Antibody Fv designs against an HTH cro/C1-type domain-containing protein

The binder, an antibody Fv, covers two neighbouring patches on an HTH cro/C1-type domain-containing protein. One is a largely charged helix near the N-terminus, and the other runs from the end of a later helix through the loop that follows it.

Target sequence: MAIRISLDEVMERSGVSVSGLAERIGITAANLSILKNNRARAVRFSTLSAICRELGCQPGDLLRFVPDAEGPQVGGAEDGD

Starting design: VH: EVQLVESGGGLVKPGGSLRLSCAASGFTLSEHHMSWVRQTPEKRLEWVATIIAYGDTRYFPDSVQGRFTISRDNAKNSLYLQMNSLRAEDTAVYYCARIYYRPFESYFDSWGQGTTVTVSS VL: DIVMTQTPLSLSVTPGQPASISCKSSQSLVSSYGRNYLNWYLQKPGQSPQLLIYLASKRASGVPDRFSGSGSGTDFTLKISRVEAEDVGVYYCLQTLRITTTFGGGTKVEIK

Co-folded model of the target and the binder:
Amino acid sequence: MAIRISLDEVMERSGVSVSGLAERIGITAANLSILKNNRARAVRFSTLSAICRELGCQPGDLLRFVPDAEGPQVGGAEDGD
Amino acid sequence: EVQLVESGGGLVKPGGSLRLSCAASGFTLSEHHMSWVRQTPEKRLEWVATIIAYGDTRYFPDSVQGRFTISRDNAKNSLYLQMNSLRAEDTAVYYCARIYYRPFESYFDSWGQGTTVTVSS
Amino acid sequence: DIVMTQTPLSLSVTPGQPASISCKSSQSLVSSYGRNYLNWYLQKPGQSPQLLIYLASKRASGVPDRFSGSGSGTDFTLKISRVEAEDVGVYYCLQTLRITTTFGGGTKVEIK
């Protein structure tokens, strides 16, 4: 089973780049890209808080439980602290 | 019941300044993206400012960038538009509007009645 | 900026007849996830704008089913299957693909 993050669409609509958002929230562009592409195994609450403040959303707008009907998802890297 | 009430419109000369207010009731203003949208005498609608929920990020079109500022006062549950260096083309009815915003949908879901700004010599 | 072009500028309709309004954008309004961020509003005389359609085709709560939206990408249509007297006003399309939203020029609908 997988938790997915819906950053791509919110960033697209806000007109923010990966590098721009990463700078404003204090993580590397590489680590934000890992999070955005759903490859992260974890995200810090501080990172979620910074994203929500910058994009004007709630954590529940970003995080969804998506059951894997075919099997487990491959784990990802840590978030970009 | 959600209500938005604009005030502060009036007659002002080119180059002047004006501050519009929007009093919100029935919801917490800081929890929503809030916008000012204006309607010209020709009935064109133009978006002029947005402040995002929870934070201080603001957006403006090029036509008003550097001249207009949007802000809110959470204690008063009120939204403001500070308009400087006003021009004749800024003449319009100004609406305060609330945005229903989700990652996968958004729309203006509440509008005030509008306040009229006239910029004329 | 994403430019929104509405046609016609005005439309005079016999009651009970259909009406159709076109909206074209200078760029695709389809997000990376396949959603069309195009909304339709109606401003009745003396009122503020009211939402009719969002995501190109979804009717807002309380909107009669004679209103329908269609289209994708850059070409969108609002249809009124049978125009009624209460449908008079100015219709606007707008894109919300970007938070920096832009409106079409409006279409005045009146009864002849």

Numbering runs sequentially along each chain rather than by an antibody scheme. Binder residues are labelled heavy or light, and unlabelled residues belong to the target. Nothing here is measured in a lab: all structures are computed, and each outcome reflects how a prediction model rates the interface.

At the start, the light chain faces Asp8, Glu9, Glu12 and Arg13 on the first helix. Heavy CDR-H2 lies along Arg53 to Gln58, while CDR-H3 spans the patches, touching Val10, Arg13 and Asp61. Each mutant is built on the best design so far and compared with it.

Mutant 1. For heavy Tyr54 to Phe with heavy Pro103 to Gly, the model expects binding to hold. In CDR-H2, Phe54 keeps the backbone hydrogen bond to Arg53 and the packing on Gly56, but lacks the tyrosine's hydrogen bond to Gln58 and its packing on Cys57 and Gln58. In CDR-H3, Gly103 trades the proline's packing on Val10 and Asp61 for a backbone hydrogen bond to Asp61. Gains and losses may cancel, and the starting design stays.

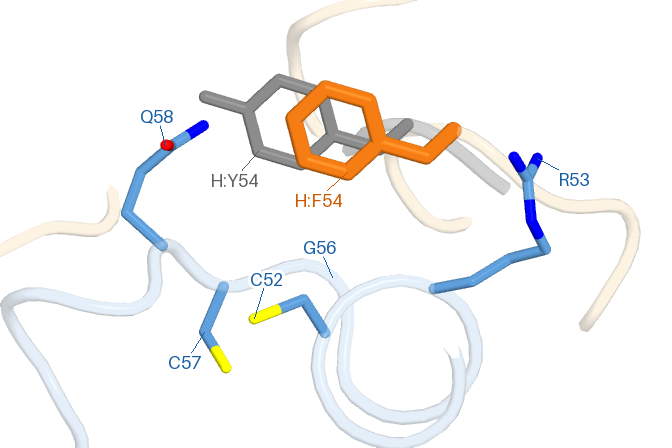
Heavy Tyr54 to Phe beside target Arg53, Gly56, Cys57 and Gln58, with the old side chain gray, the new one orange and target residues blue. Here and below, any dashes link polar atoms that lie close in one sampled model; some don't hold up in repeat predictions, and the text doesn't count them.

Mutant 2. Once heavy Tyr101 to Trp is introduced, the predicted interaction with the target strengthens. Both rings pack on Arg13 from CDR-H3, but the indole offers a broader face, which probably suits the flat, charged end of arginine. Nearby, light Leu97 gains a backbone hydrogen bond to Arg13 and light Ile99 packs on Ser14, although light Tyr37 stops packing on Glu9. Heavy Trp101 is carried forward.

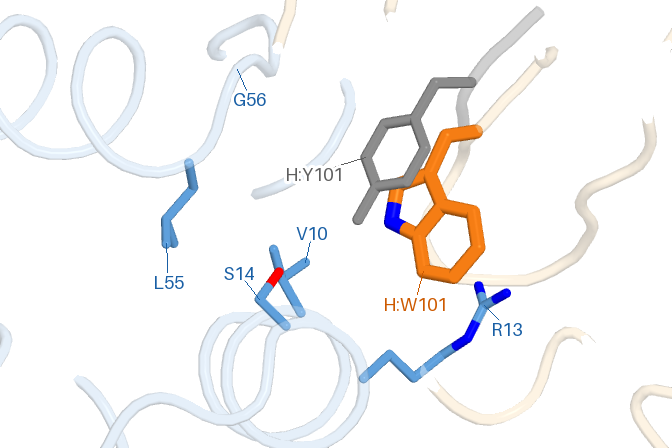
Heavy Tyr101 to Trp near target Val10, Arg13 and Ser14.

Mutant 3. With heavy Ala53 to His and heavy Tyr54 to Met, engagement with the target likely fades. His53 packs on Gly56, which the alanine only grazes. Met54 lies against Arg53, abandoning the tyrosine's contacts with Gly56, Cys57 and Gln58. A flexible chain may cover this loop less well than a ring, but either mutation could be responsible, and neither is kept.

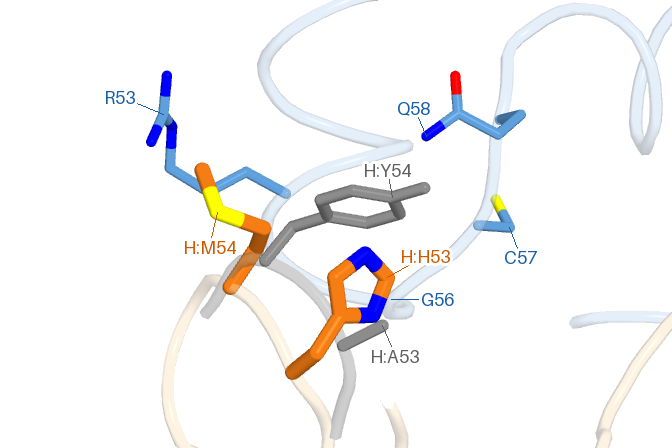
Heavy Ala53 to His and Tyr54 to Met beside target Arg53, Gly56, Cys57 and Gln58.

Mutant 4. For light Ser32 to Tyr, the model expects binding to stay about level. This CDR-L1 position keeps its backbone hydrogen bond to Glu12. The serine's other bond to Glu12 gives way to a hydrogen bond and packing with Asp8, apparently an even exchange between two acidic partners. The serine stays.

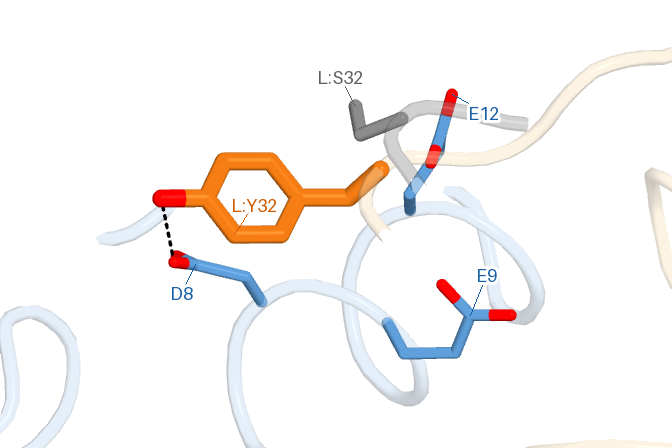
Light Ser32 to Tyr beside target Asp8, Glu9 and Glu12.

Mutant 5. Once heavy Trp101 to Tyr and heavy Phe104 to Val are introduced, the modelled interaction weakens. The restored Tyr101 only brushes Arg13, and light Leu97 loses its bond to that residue. Val104 seems too short to replace the phenylalanine's packing on Ser6, Glu9 and Arg64. Since the pair also undoes an earlier gain, the valine's own cost is unclear. Both are dropped.

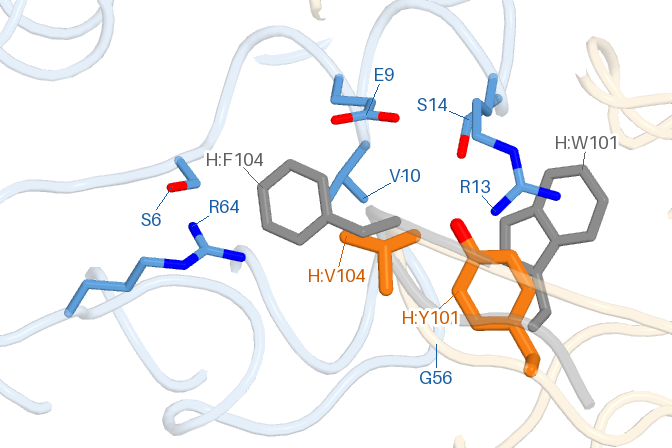
Heavy Trp101 to Tyr and Phe104 to Val near target Ser6, Glu9, Arg13 and Arg64.

Mutant 6. With heavy Tyr54 to Ser and light Leu97 to Met, engagement with the target likely declines. Ser54 packs on Arg53 and hydrogen-bonds to its backbone, but gives up the contacts from Gly56 to Gln58. In CDR-L3, Met97 retains the backbone bond to Arg13, while light Ser32 in CDR-L1 loses both bonds to Glu12. As in mutant 3, the missing ring at heavy 54 is a plausible but unisolated cause. Neither mutation is kept.

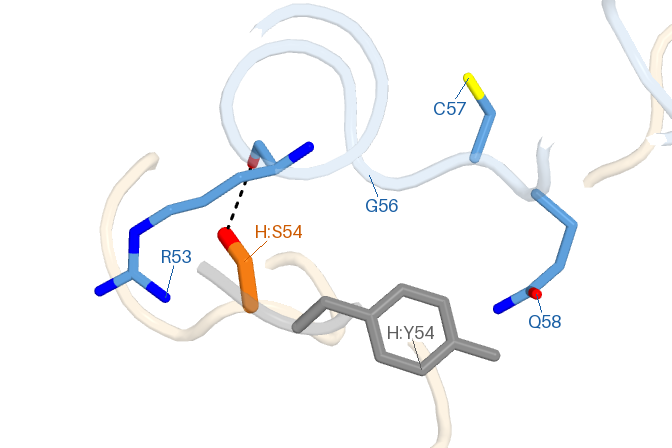
Heavy Tyr54 to Ser beside target Arg53, Gly56, Cys57 and Gln58.

Mutant 7. For heavy Ile99 to Tyr, the model expects binding to rise. Neither side chain makes a steady contact with the target, and the only other change is that light Ser32 loses its backbone bond to Glu12. The contacts do not explain the result, though the ring might support CDR-H3 from within the antibody. Heavy Tyr99 joins the best design so far.

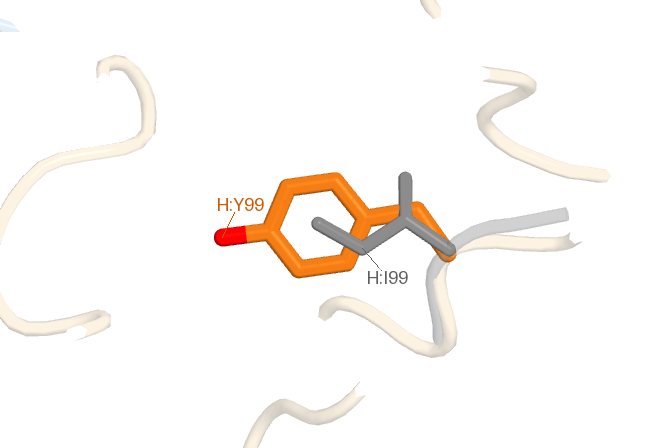
Heavy Ile99 to Tyr, with no target residue close enough to be drawn.

Mutant 8. Once heavy Pro103 to His and light Ile99 to Met are introduced, the computed interaction grows stronger. His103 replaces the proline's packing on Val10 and Asp61, and its backbone bond to Arg13, with a backbone hydrogen bond to Asp61. Unlike proline, histidine has a backbone NH to donate, as does the glycine of mutant 1. Light Met99 in CDR-L3 keeps the main-chain bond with Arg13 but leaves Ser14, where heavy Tyr59 now packs.

Elsewhere, heavy Arg102 takes over packing on Gln58 from heavy Tyr54, and light Arg35 forms a salt bridge with Glu9. The gain cannot be assigned to one mutation, and both are carried forward.

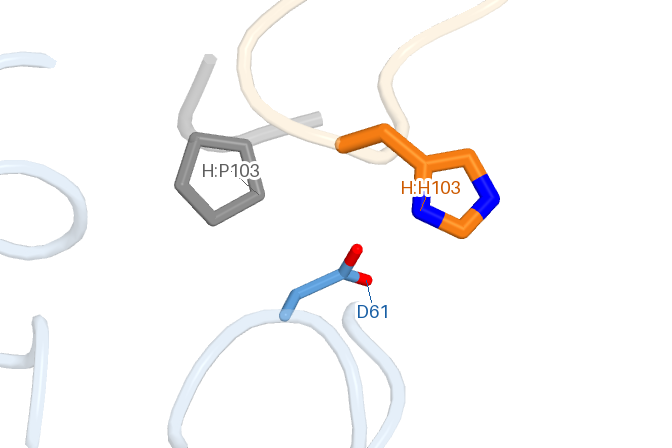
Heavy Pro103 to His beside target Asp61, with the old binder laid onto the new pose.

Mutant 9. With heavy Tyr59 to His, engagement with the target likely fades. The CDR-H2 tyrosine packs on Ser14 and hydrogen-bonds to its backbone, whereas histidine makes only glancing contact. The shorter side chain probably cannot reach the spot that the hydroxyl occupies. The tyrosine stays.

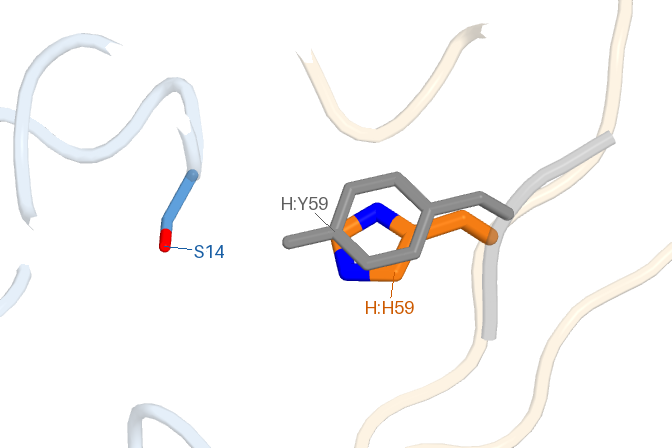
Heavy Tyr59 to His beside target Ser14.

Mutant 10. For heavy Trp101 to Tyr with heavy Phe104 to Tyr, the model expects binding to fall. The tryptophan by now packs on both Val10 and Arg13, and tyrosine keeps only Arg13. Tyr104 gains a hydrogen bond to Ser6 and still lies on Glu9, but no longer packs on Ser6 or Val10. Uncovering the hydrophobic Val10 may be costly, though reversing mutant 2 could account for the drop by itself. Both mutations are discarded.

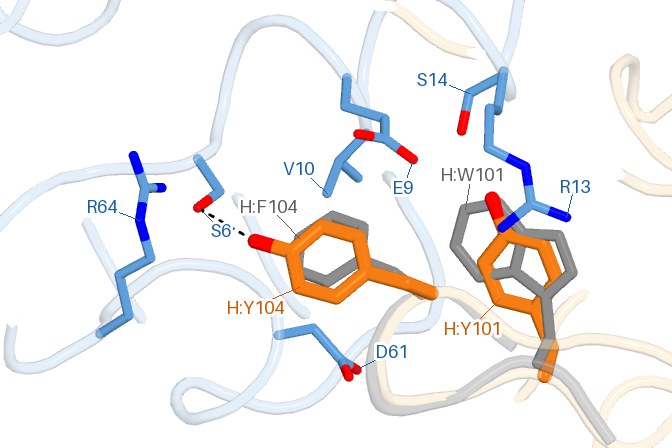
Heavy Trp101 to Tyr and Phe104 to Tyr near target Ser6, Glu9, Val10 and Arg13.

Mutant 11. Once light Tyr33 to Lys and light Arg98 to Phe are introduced, the predicted interaction strengthens. In CDR-L1, Lys33 replaces the tyrosine's hydrogen bond and packing at Asp8 with a salt bridge, and still packs on Glu9. A positive charge is a natural match for this acidic face. In CDR-L3, Phe98 packs on Glu12, which the arginine hardly reaches, and light Ser32 regains its backbone bond to Glu12. Either mutation or both may supply the gain, and both enter the best design so far.

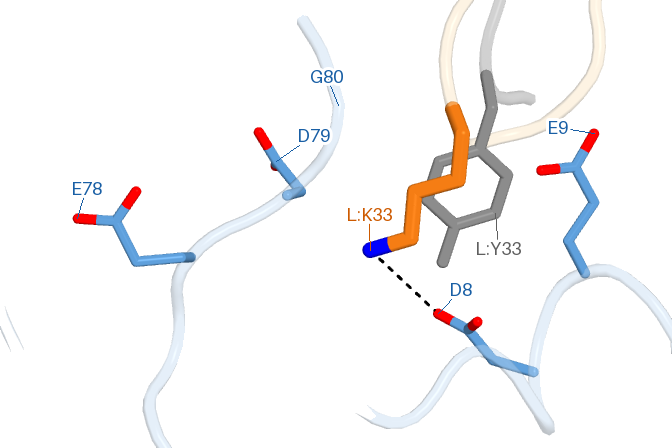
Light Tyr33 to Lys with target Asp8 and Glu9, and with Glu78, Asp79 and Gly80 from the target's tail.

Mutant 12. With heavy Arg102 to Gln and light Ser32 to Tyr, engagement with the target likely fades sharply. In CDR-H3, neutral Gln102 loses the arginine's salt bridge with Asp61 and its packing on Gln58 and Asp61. Light Tyr32 packs on Asp8 and Glu12, keeping only its backbone hydrogen bond to Glu12. Because that tyrosine makes little difference in mutant 4, albeit in an earlier design, the lost arginine is the likelier cause. Neither mutation is kept.

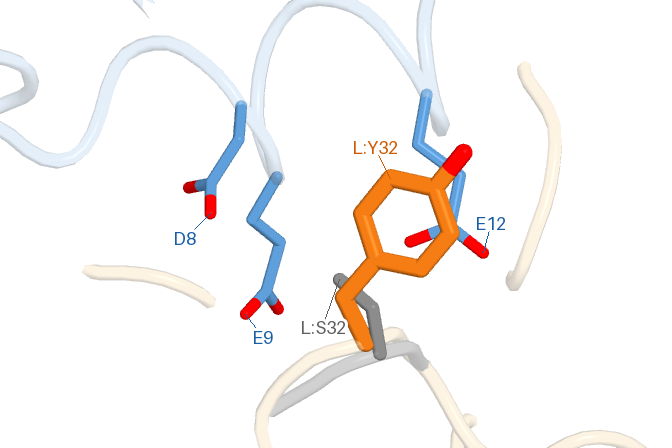
Light Ser32 to Tyr near target Asp8, Glu9 and Glu12.

Mutant 13. For light Tyr37 to Met, the model expects binding to fall. The CDR-L1 tyrosine does two jobs, hydrogen-bonding to Glu9 and packing on Arg13. Methionine has neither hydroxyl nor ring and only grazes Arg13. Backbone bonds from heavy Tyr54 to Arg53 and from light Ser32 to Glu12 also disappear, and a new one from light Lys33 to Glu9 does not appear to compensate. The tyrosine stays.

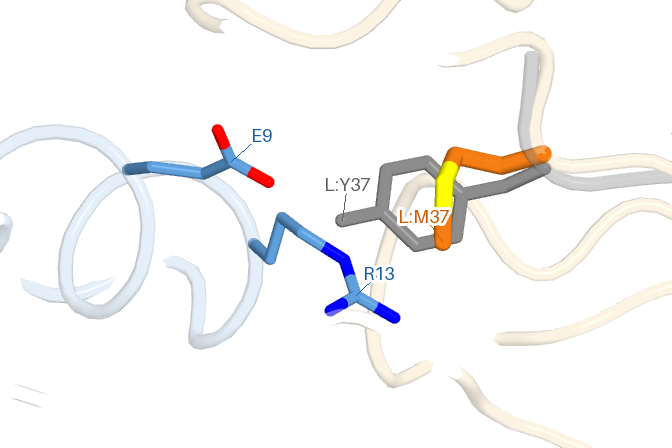
Light Tyr37 to Met beside target Glu9 and Arg13.

Mutant 14. Once heavy Arg102 to Lys is introduced, the modelled interaction weakens. Lysine keeps the charge yet scarcely meets Asp61, so the salt bridge and the packing on Gln58 are both lost. Heavy Phe104 also leaves Val10, and heavy Tyr54 loses its bond to Arg53. Together with mutant 12, this suggests that the site needs arginine's reach and broad guanidinium group as well as its charge. The arginine stays.

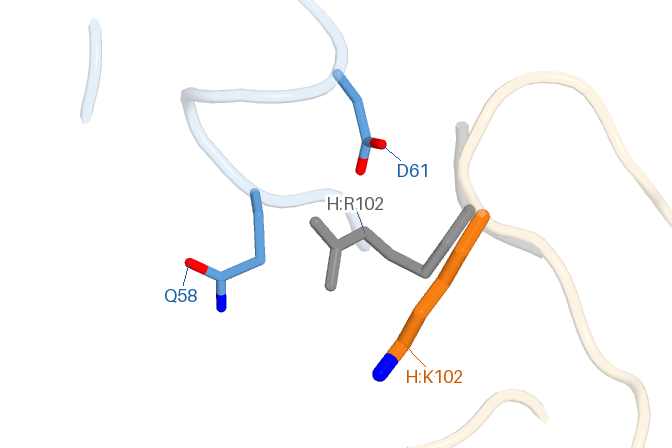
Heavy Arg102 to Lys beside target Gln58 and Asp61.

Mutant 15. With light Tyr37 to Asn, engagement with the target likely diminishes. Asparagine can donate hydrogen bonds, but here it makes none to Glu9 and only brushes Arg13. As with methionine, both of the tyrosine's contacts go, which suggests that a long ring with a polar tip is needed to serve the two residues. The mutation is dropped.

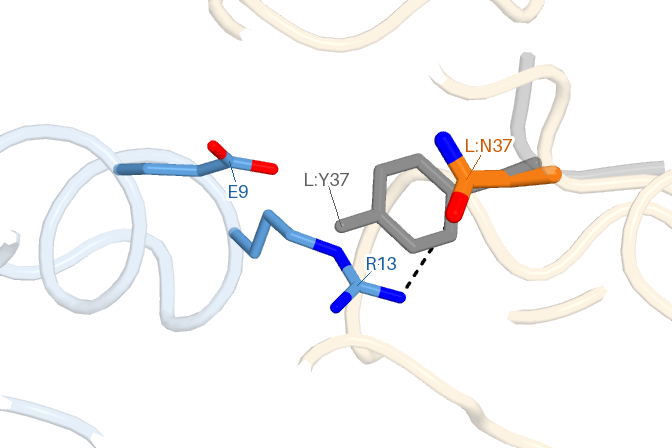
Light Tyr37 to Asn beside target Glu9 and Arg13.

The best design overall is mutant 11, which is predicted to bind far better than the start and has a confidently modelled interface. It carries heavy Ile99 to Tyr, Tyr101 to Trp and Pro103 to His, along with light Tyr33 to Lys, Arg98 to Phe and Ile99 to Met.

Final design: VH: EVQLVESGGGLVKPGGSLRLSCAASGFTLSEHHMSWVRQTPEKRLEWVATIIAYGDTRYFPDSVQGRFTISRDNAKNSLYLQMNSLRAEDTAVYYCARYYWRHFESYFDSWGQGTTVTVSS VL: DIVMTQTPLSLSVTPGQPASISCKSSQSLVSSKGRNYLNWYLQKPGQSPQLLIYLASKRASGVPDRFSGSGSGTDFTLKISRVEAEDVGVYYCLQTLFMTTTFGGGTKVEIK

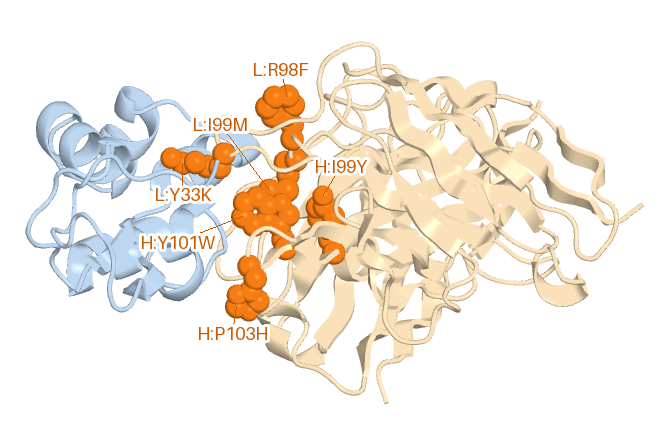
The whole final complex, with the target pale blue, the binder pale orange and the side chains that differ from the start as orange spheres.

On the first helix, the predictions favour aromatic cover for Val10 and Arg13. Tryptophan outperforms tyrosine at heavy 101, with heavy Phe104 packing alongside it and the backbone of light CDR-L3 hydrogen-bonding to Arg13. Tyrosine is preferred at light 37, linking Glu9 and Arg13, and at heavy 59, reaching Ser14. The acidic Asp8 and Glu9 are met by light Lys33 and Arg35, and Glu12 by light Ser32 and Phe98, although the lysine and phenylalanine are supported only as a pair.

On the second patch, the predictions favour arginine at heavy 102 for Asp61 and, less certainly, an aromatic ring at heavy 54 over Gly56. Heavy His103 with light Met99 is another favoured pair, and heavy Tyr99 helps without steady target contact. The changes to avoid are shorter or non-aromatic replacements for the contacting rings, and lysine or glutamine in place of heavy Arg102.